# Side-chain changes in a minibinder against cytochrome c oxidase assembly factor 6 homolog

Target sequence: MTAPTAQERKTCWGARDRYWQCLDESNKDSSECRKLRTVFEGSCPQQWINYFDKRRDYLKYKEKMQREGFQPPENVTKL

Starting binder sequence: SPPLSPAERERRKTFALFVILDPAEKELRRKLSPGAAEEGGFQVRQAIIDLSNEGKTVAEIEAVVKEIVRRAINQ

Predicted complex (target, then binder):
């Protein structure tokens, strides 16, 4: 799979941002977020969709741990 | 303690890679023009994706990320 061009990156990142903003503002079952998910999936290569889903999970976990004072799981840098 | 499930092992690897990514992108932004930092950051993220899909370890991927950053800064 070839890497996206600079313009394709801007389109994909923009679709990601709109989808992520919807997730941050709505309950989990919003039909509007599902529409934005479809645009995100159509705008980005599959490997980047997978990457961004994992990235969002990480960012939410990090935010929760920082708010609660818990450190990330130990030994992650030694895997 | 019991072995981690495959899913939990993968999640921990993913998080470890993001712990590597964030300071790499910060250093690129600190040392390079906005355009060069963006391109270097993309190369790092693409390398993480490609090497993870190839089954490389966190340590192997970190070494590659550090080399990408070093080359971008020294251009």
């Amino acid at each position: 799979m070839t890497a996206p061009t600079a313009q394709e990156r801007k389109t994909c990142w923009g679709a990601r941002d709109r989808y992520w903003q919807c997730l941050d503002e709505s309950n989990k079952d919003s039909s509007e977020c599902r529409k934005l998910r479809t645009v995100f999936e159509g705008s980005c290569p599959q490997q980047w969709i997978n990457y961004f889903d994992k990235r969002r999970d990480y960012l939410k976990y990090k935010e929760k741990m920082q708010r609660e004072g818990f450190q990330p799981p130990e030994n992650v840098t030694k895997l | 303690s019991p072995p981690l499930s495959p899913a939990e092992r993968e999640r921990r690897k993913t998080f470890a890679l993001f712990v590597i990514l964030d300071p790499a992108e910060k250093e690129l932004r600190r040392k390079l023009s906005p355009g060069a930092a963006e391109e270097g950051g993309f190369q790092v993220r693409q390398a993480i994706i490609d090497l993870s899909n190839e089954g490389k370890t966190v340590a192997e991927i970190e070494a590659v990320v550090k080399e990408i950053v070093r080359r971008a800064i020294n251009q």

The target, cytochrome c oxidase assembly factor 6 homolog, presents a largely helical site of aromatic and charged side chains. The first helix of the 75-residue binder lies along the target stretch from Tyr51 to Lys62. The second faces target Gln47, Trp48 and Tyr51, together with Ala3, Pro4, Arg9 and Trp13 near the target's amino terminus.

Every verdict on binding comes from a predicted interface, so structures and outcomes alike are computed rather than measured. Each candidate is made from, and compared with, the best design so far, called the working design. Residues belong to the binder unless assigned to the target.

## Phe42 to Ile

The predicted affinity conferred by Phe42 to Ile falls far below that of the starting design. On the second helix, Phe42 nestles against target Ala3, Pro4, Arg9, Trp13 and Trp48. The candidate has no reliable bound arrangement, perhaps because a shorter, branched side chain cannot span this group.

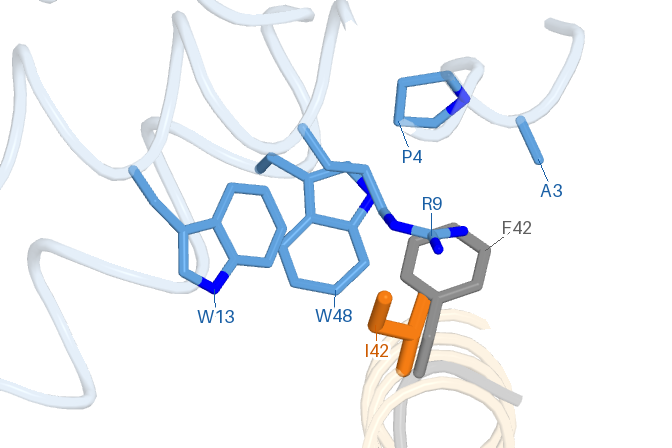
Phe42 to Ile, overlaid on the earlier pose, with the old side chain gray, the new one orange and target Ala3, Pro4, Arg9, Trp13 and Trp48 blue. Throughout, dashed lines are the polar contacts of just the one model drawn; a bond that most other predictions lack is treated as absent in the text.

## Asp22 to Glu, Phe42 to Met and Asp50 to Gln

For Asp22 to Glu, Phe42 to Met and Asp50 to Gln, the predicted outcome is a large loss of affinity. The changes lengthen the first-helix acid that pairs with target Arg55 and Lys62, remove the ring at 42 and alter a residue grazing target Gln47. The binder cannot be placed with confidence, and no single change can be blamed.

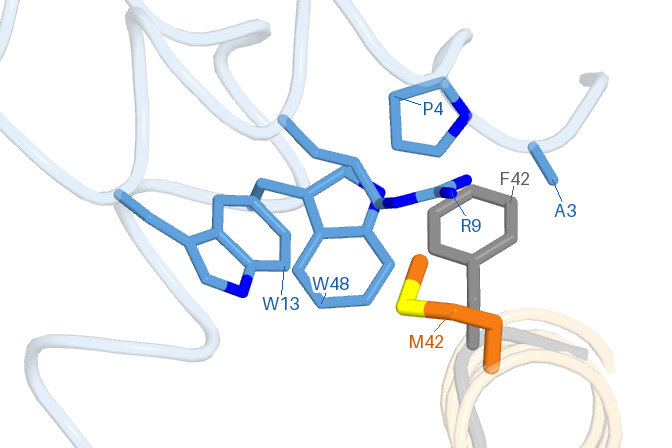
Phe42 to Met beside target Pro4, Arg9, Trp13 and Trp48.

## Asp22 to Gln

Modelling suggests that, with Asp22 to Gln, the binder loses much of its affinity. Aspartate forms salt bridges with target Arg55 and Lys62, whereas glutamine is neutral and longer. No dependable complex emerges, plausibly because this basic patch needs a well-placed negative charge.

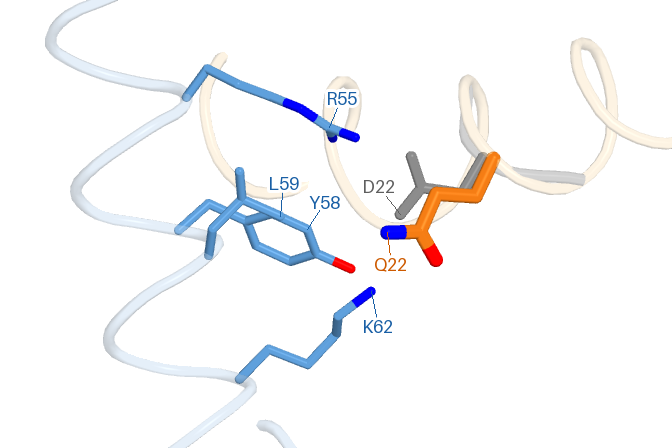
Asp22 to Gln, overlaid on the earlier pose, with target Arg55, Tyr58 and Lys62.

## Phe15 to Trp, Gln46 to Phe and Val58 to Tyr

With Phe15 to Trp, Gln46 to Phe and Val58 to Tyr, computed affinity trails far behind that of the working design. Phe15 lies against target Asp57, Tyr58 and Tyr61, Gln46 hydrogen-bonds to target Trp48, and Val58, on the third helix, makes no lasting contact. Crowding or the forfeited hydrogen bond could be responsible, but the new complex is too uncertain to tell.

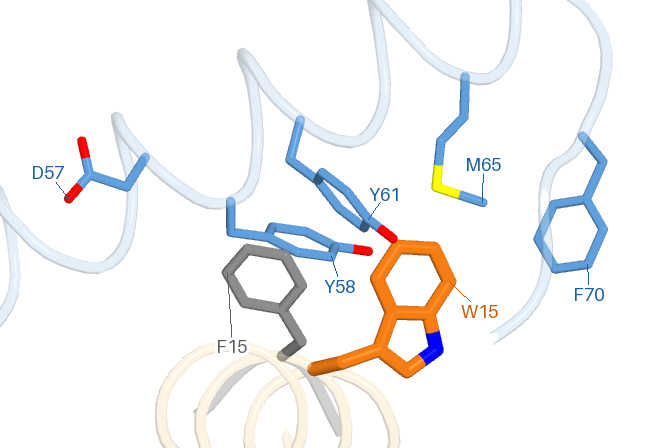
Phe15 to Trp beside target Asp57, Tyr58 and Tyr61.

## Lys13 to Tyr

For Lys13 to Tyr, the predicted outcome is a gain of affinity. Neither side chain at this first-helix position touches the target consistently, so the contacts do not explain the gain. The candidate becomes the working design, and Tyr13 is carried forward.

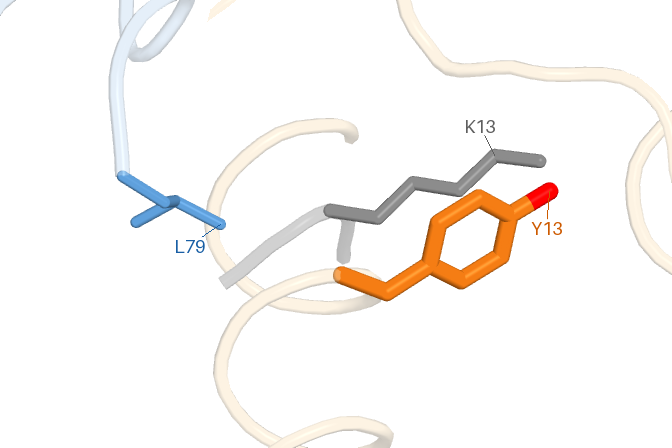
Lys13 to Tyr, shown with target Leu79.

## Phe15 to Tyr, Val19 to Trp and Ile49 to Met

Modelling suggests that Phe15 to Tyr, Val19 to Trp and Ile49 to Met together weaken binding greatly. Where valine only skims target Tyr58, Trp19 lies against target Tyr58, Met65 and Pro72. Met49 keeps the partners of isoleucine, and Val58 reaches target Thr77. However, Tyr15 loses target Asp57, and Gln46 loses its hydrogen bond to target Trp48. The added packing apparently fails to compensate.

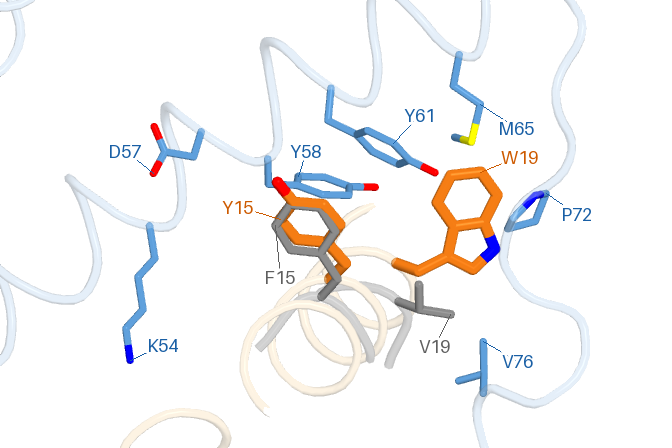
Phe15 to Tyr and Val19 to Trp among target Asp57, Tyr58, Tyr61, Met65 and Pro72.

## Phe42 to Tyr

The affinity expected from Phe42 to Tyr trails that of the working design. The ring still meets target Arg9, Trp13 and Trp48 but gives up target Ala3 and Pro4. An aromatic replacement seems better tolerated than isoleucine, although the added hydroxyl may fit poorly beside this nonpolar loop segment.

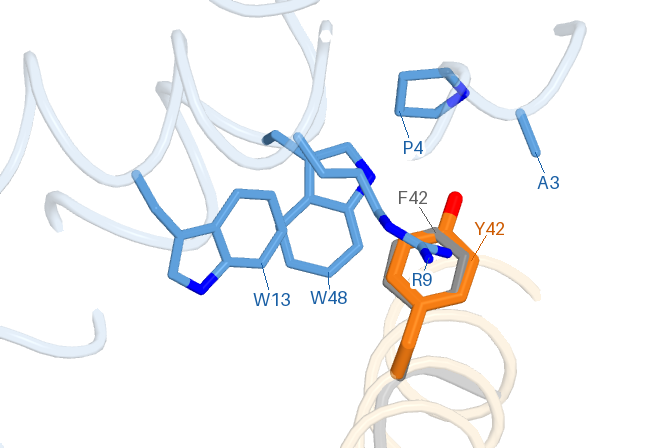
Phe42 to Tyr with target Ala3, Pro4, Arg9, Trp13 and Trp48.

## Arg11 to Gln, Asp22 to Phe and Glu39 to Leu

The prediction for Arg11 to Gln, Asp22 to Phe and Glu39 to Leu is a steep loss of affinity. Arg11 only brushes target Tyr61, but Asp22 pairs with target Arg55 and Lys62, and Glu39 with target Arg9. Hydrophobic replacements cannot form these salt bridges, which may be why no convincing complex results.

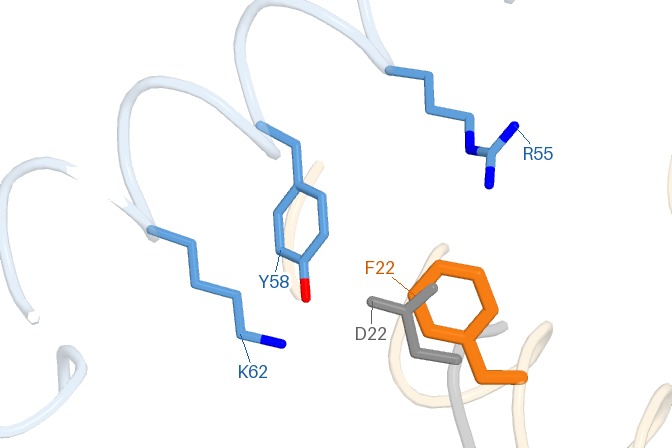
Asp22 to Phe beside target Arg55, Tyr58 and Lys62.

## Phe15 to Tyr, Phe18 to Met and Glu62 to Tyr

With Phe15 to Tyr, Phe18 to Met and Glu62 to Tyr, the modelled binder loses much of its affinity. Tyr15 again loses target Asp57, while Met18 still touches target Tyr51, Lys54, Arg55 and Tyr58. Contacts are even added, including one between Tyr62, on the third helix, and target Thr77. Flexible methionine may fill the space less well than a flat ring, but its effect is not isolated.

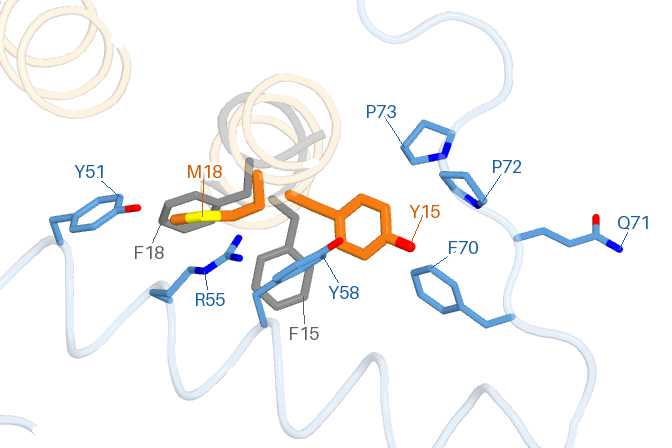
Phe18 to Met and Phe15 to Tyr near target Tyr51, Arg55 and Tyr58.

## Asp22 to Phe, Gln46 to Glu and Ile49 to Ser

The predicted affinity conferred by Asp22 to Phe, Gln46 to Glu and Ile49 to Ser is far below that of the working design. Besides removing the acid at 22, the changes put a charge beside target Trp48 and shrink the side chain covering target Gln47, Trp48 and Tyr51. Any of these could contribute, and the binder's placement is unresolved.

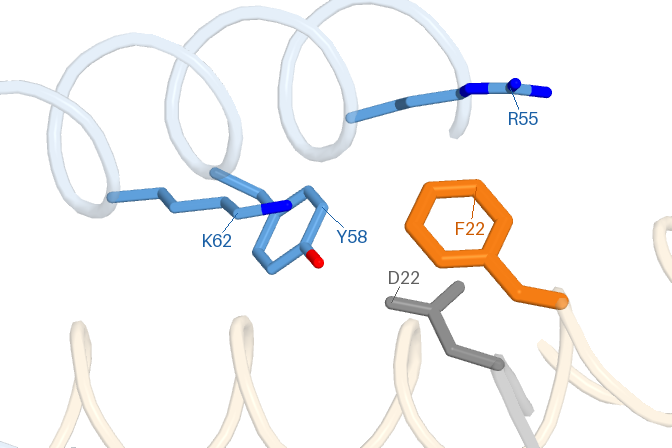
Asp22 to Phe with target Arg55, Tyr58 and Lys62.

## Asp22 to Tyr

For Asp22 to Tyr, the computed outcome is a large loss of affinity. A bulky, neutral ring cannot replace the salt bridges to target Arg55 and Lys62, and no trustworthy complex is obtained. Since glutamine fares similarly, the missing carboxylate is the likeliest shared cause.

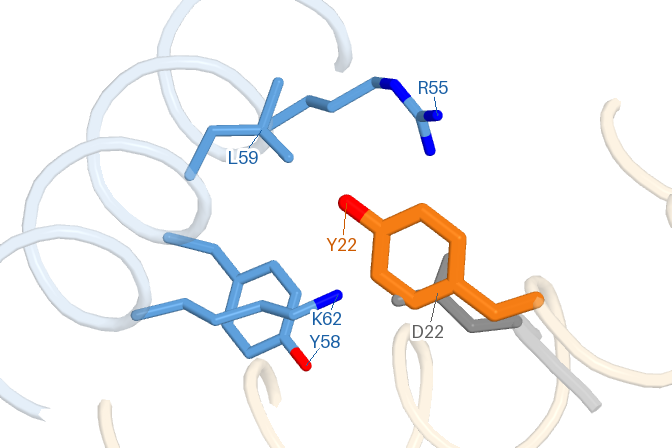
Asp22 to Tyr near target Arg55, Tyr58, Leu59 and Lys62.

## Glu10 to Asp, Val19 to Gly and Pro23 to Leu

Modelling suggests a sharp fall in affinity upon Glu10 to Asp, Val19 to Gly and Pro23 to Leu. In this candidate, position 10 loses its salt bridge to target Lys54, and Phe15 loses target Asp57. Gly19, like valine, grazes target Tyr58, while Leu23 gains only faint contact with target Val76 and Leu79. Glycine may also loosen the first helix, although the three effects cannot be separated.

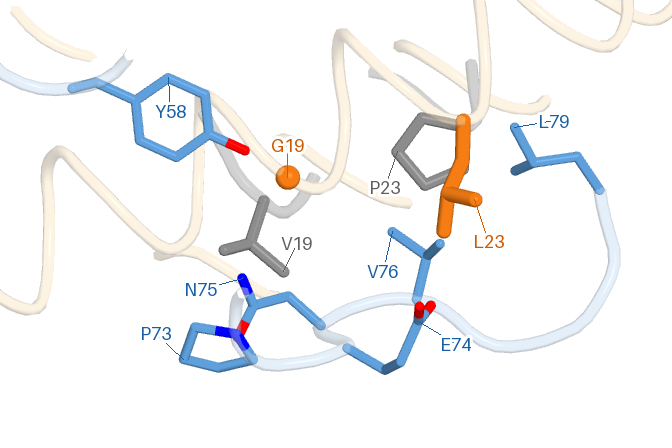
Val19 to Gly and Pro23 to Leu with target Tyr58, Val76 and Leu79.

## Glu10 to Pro, Phe18 to Arg and Leu21 to Val

Expected affinity with Glu10 to Pro, Phe18 to Arg and Leu21 to Val lags far behind that of the working design. Proline removes the acid paired with target Lys54, and arginine brings a positive charge to where Phe18 meets target Lys54 and Arg55. Leu21 has only marginal contacts to lose. Repulsion and helix distortion are both plausible, but there is no reliable pose to inspect.

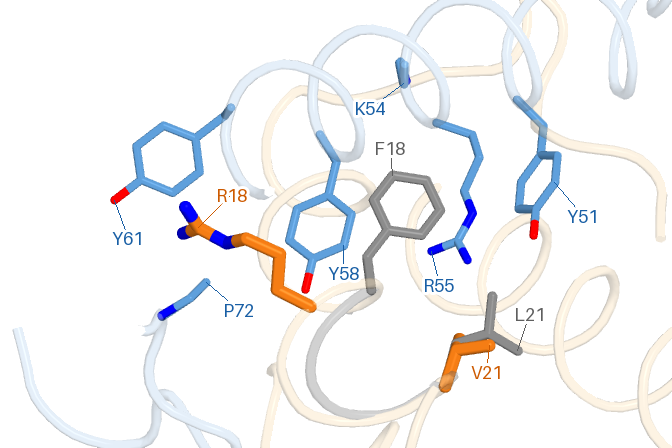
Phe18 to Arg and Leu21 to Val, overlaid on the earlier pose, with target Tyr51, Lys54, Arg55 and Tyr58.

## Phe18 to Gln, Gln46 to Glu and Ile49 to Met

For Phe18 to Gln, Gln46 to Glu and Ile49 to Met, the prediction is a severe loss of affinity. The first helix gives up its ring between target Tyr51 and Tyr58, while the second alters two partners of target Trp48. Disturbing both helices at once may explain why the binder finds no well-defined position.

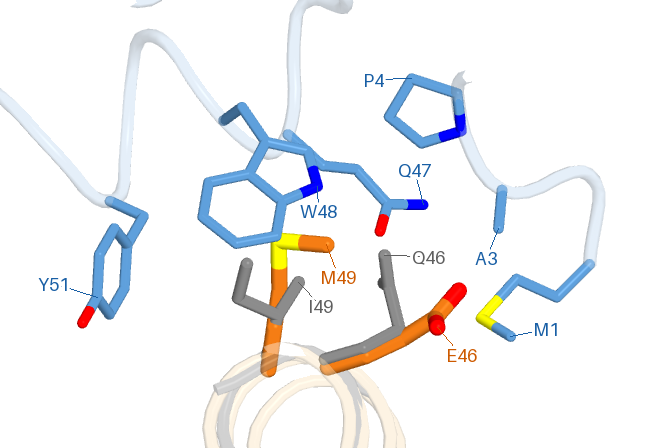
Ile49 to Met and Gln46 to Glu, overlaid on the earlier pose, with target Gln47, Trp48 and Tyr51.

## Thr14 to Ser, Pro23 to Ala and Asn53 to Lys

Modelling indicates much weaker binding after Thr14 to Ser, Pro23 to Ala and Asn53 to Lys. Serine, lacking threonine's methyl group, retains little of the packing against target Lys54. Position 23 stays clear of the target, position 53 only skims target Gln47 in either design, and Asp22 gains a hydrogen bond to target Tyr58. These modest differences do not account for so large a loss.

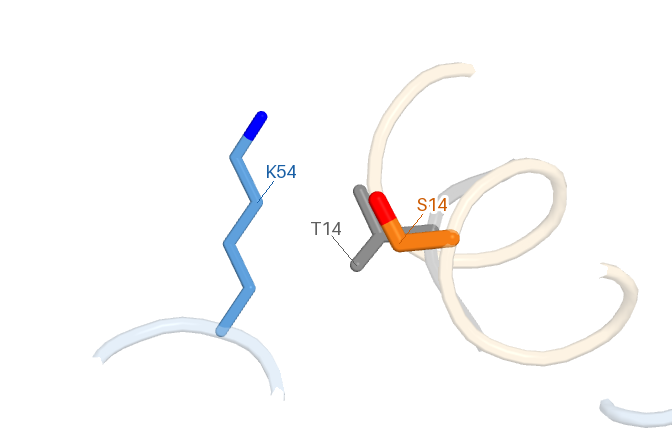
Thr14 to Ser beside target Lys54.

## Phe15 to Val

The computed affinity conferred by Phe15 to Val is lower than that of the working design. Phenylalanine spans target Asp57, Tyr58 and Tyr61, of which valine reaches only Tyr58. A small hydrophobic side chain seems to preserve the complex while covering too little of the target helix.

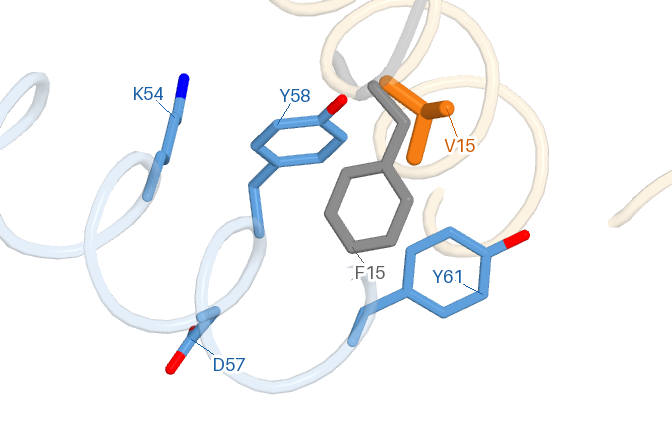
Phe15 to Val with target Asp57, Tyr58 and Tyr61.

## Phe15 to Asp

For Phe15 to Asp, the predicted outcome is a large loss of affinity. Unlike valine, aspartate leaves the binding arrangement in doubt. It offers little nonpolar surface to target Tyr58 and Tyr61 and may be repelled by target Asp57.

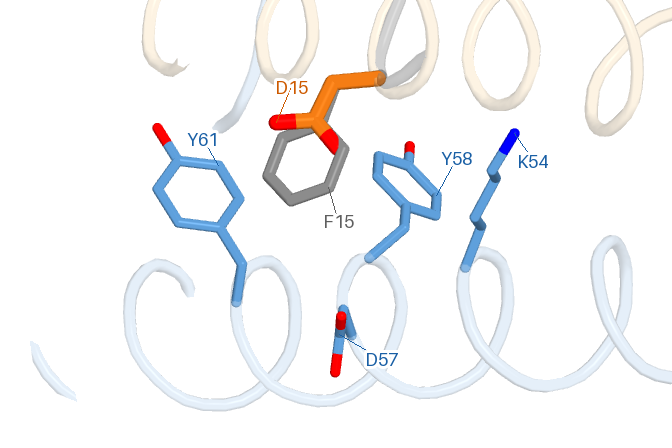
Phe15 to Asp, overlaid on the earlier pose, with target Asp57, Tyr58 and Tyr61.

## Glu10 to Asp, Thr14 to Trp and Arg45 to Ser

Modelling suggests that, with Glu10 to Asp, Thr14 to Trp and Arg45 to Ser, the binder gains affinity. Here Asp10 keeps the salt bridge to target Lys54, and Trp14 covers both that lysine and target Tyr51. Ser45 retains the packing against target Trp48 and Tyr51 and adds a hydrogen bond to the latter. Elsewhere, Leu21 settles against target Arg55, and Asp22 both contacts and hydrogen-bonds to target Tyr58.

A larger residue at 14 and a smaller one at 45 may complement each other around target Tyr51, but no change can be credited alone. All three enter the working design.

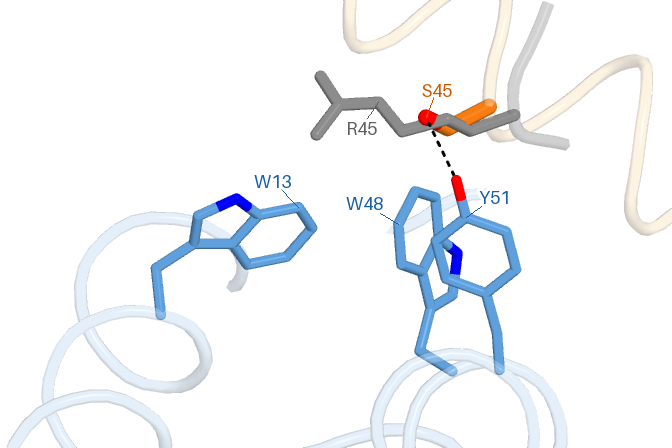
Arg45 to Ser beside target Trp13, Trp48 and Tyr51.

## Phe18 to Tyr

The predicted affinity conferred by Phe18 to Tyr trails that of the new working design. Tyrosine keeps the contacts with target Tyr51, Lys54, Arg55 and Tyr58 and adds hydrogen bonds to the target backbone at Tyr51 and Arg55. Stripping water from the hydroxyl may cost more than these bonds return. Phe18 is retained.

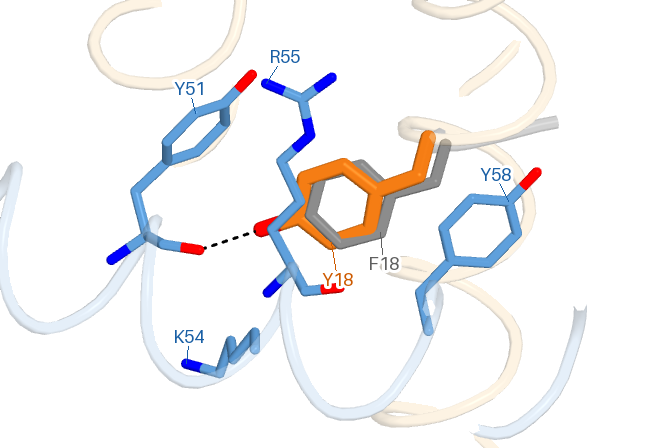
Phe18 to Tyr among target Tyr51, Lys54, Arg55 and Tyr58.

## The final design and what the target asks of a binder

The best design carries Glu10 to Asp, Lys13 to Tyr, Thr14 to Trp and Arg45 to Ser. Its interface is modelled with confidence, and its predicted affinity far exceeds that of the start.

Final binder sequence: SPPLSPAERDRRYWFALFVILDPAEKELRRKLSPGAAEEGGFQVSQAIIDLSNEGKTVAEIEAVVKEIVRRAINQ

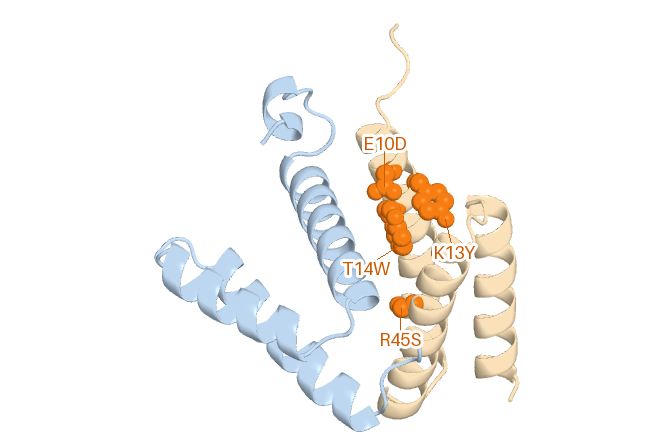
The whole final complex, with the target pale blue, the binder pale orange and the side chains that differ from the start as orange spheres.

The predictions favor an interface built on three phenylalanines and an aspartate. Phe15 covers target Tyr58 and Tyr61, Phe18 sits between target Tyr51 and Tyr58, Phe42 meets target Trp13 and Trp48, and Asp22 pairs with target Arg55 and Lys62. Every single substitution tried at these four positions lowers predicted affinity.

Around this core, the favored design sets acids against basic residues: Asp10 with target Lys54, Glu25 with target Arg55 and Glu39 with target Arg9. Gln46 supplies a hydrogen bond and Ile49 hydrophobic packing at target Trp48. Bulky Trp14 and small, polar Ser45 are supported only as a set with Asp10, while Tyr13 is favored without an evident contact.

The predictions argue against shrinking the core rings or making them polar, even by a hydroxyl at 18 or 42, and against neutral replacements for Asp22. They also caution against pursuing extra contacts for their own sake, since several candidates add packing or hydrogen bonds and are still expected to bind more weakly.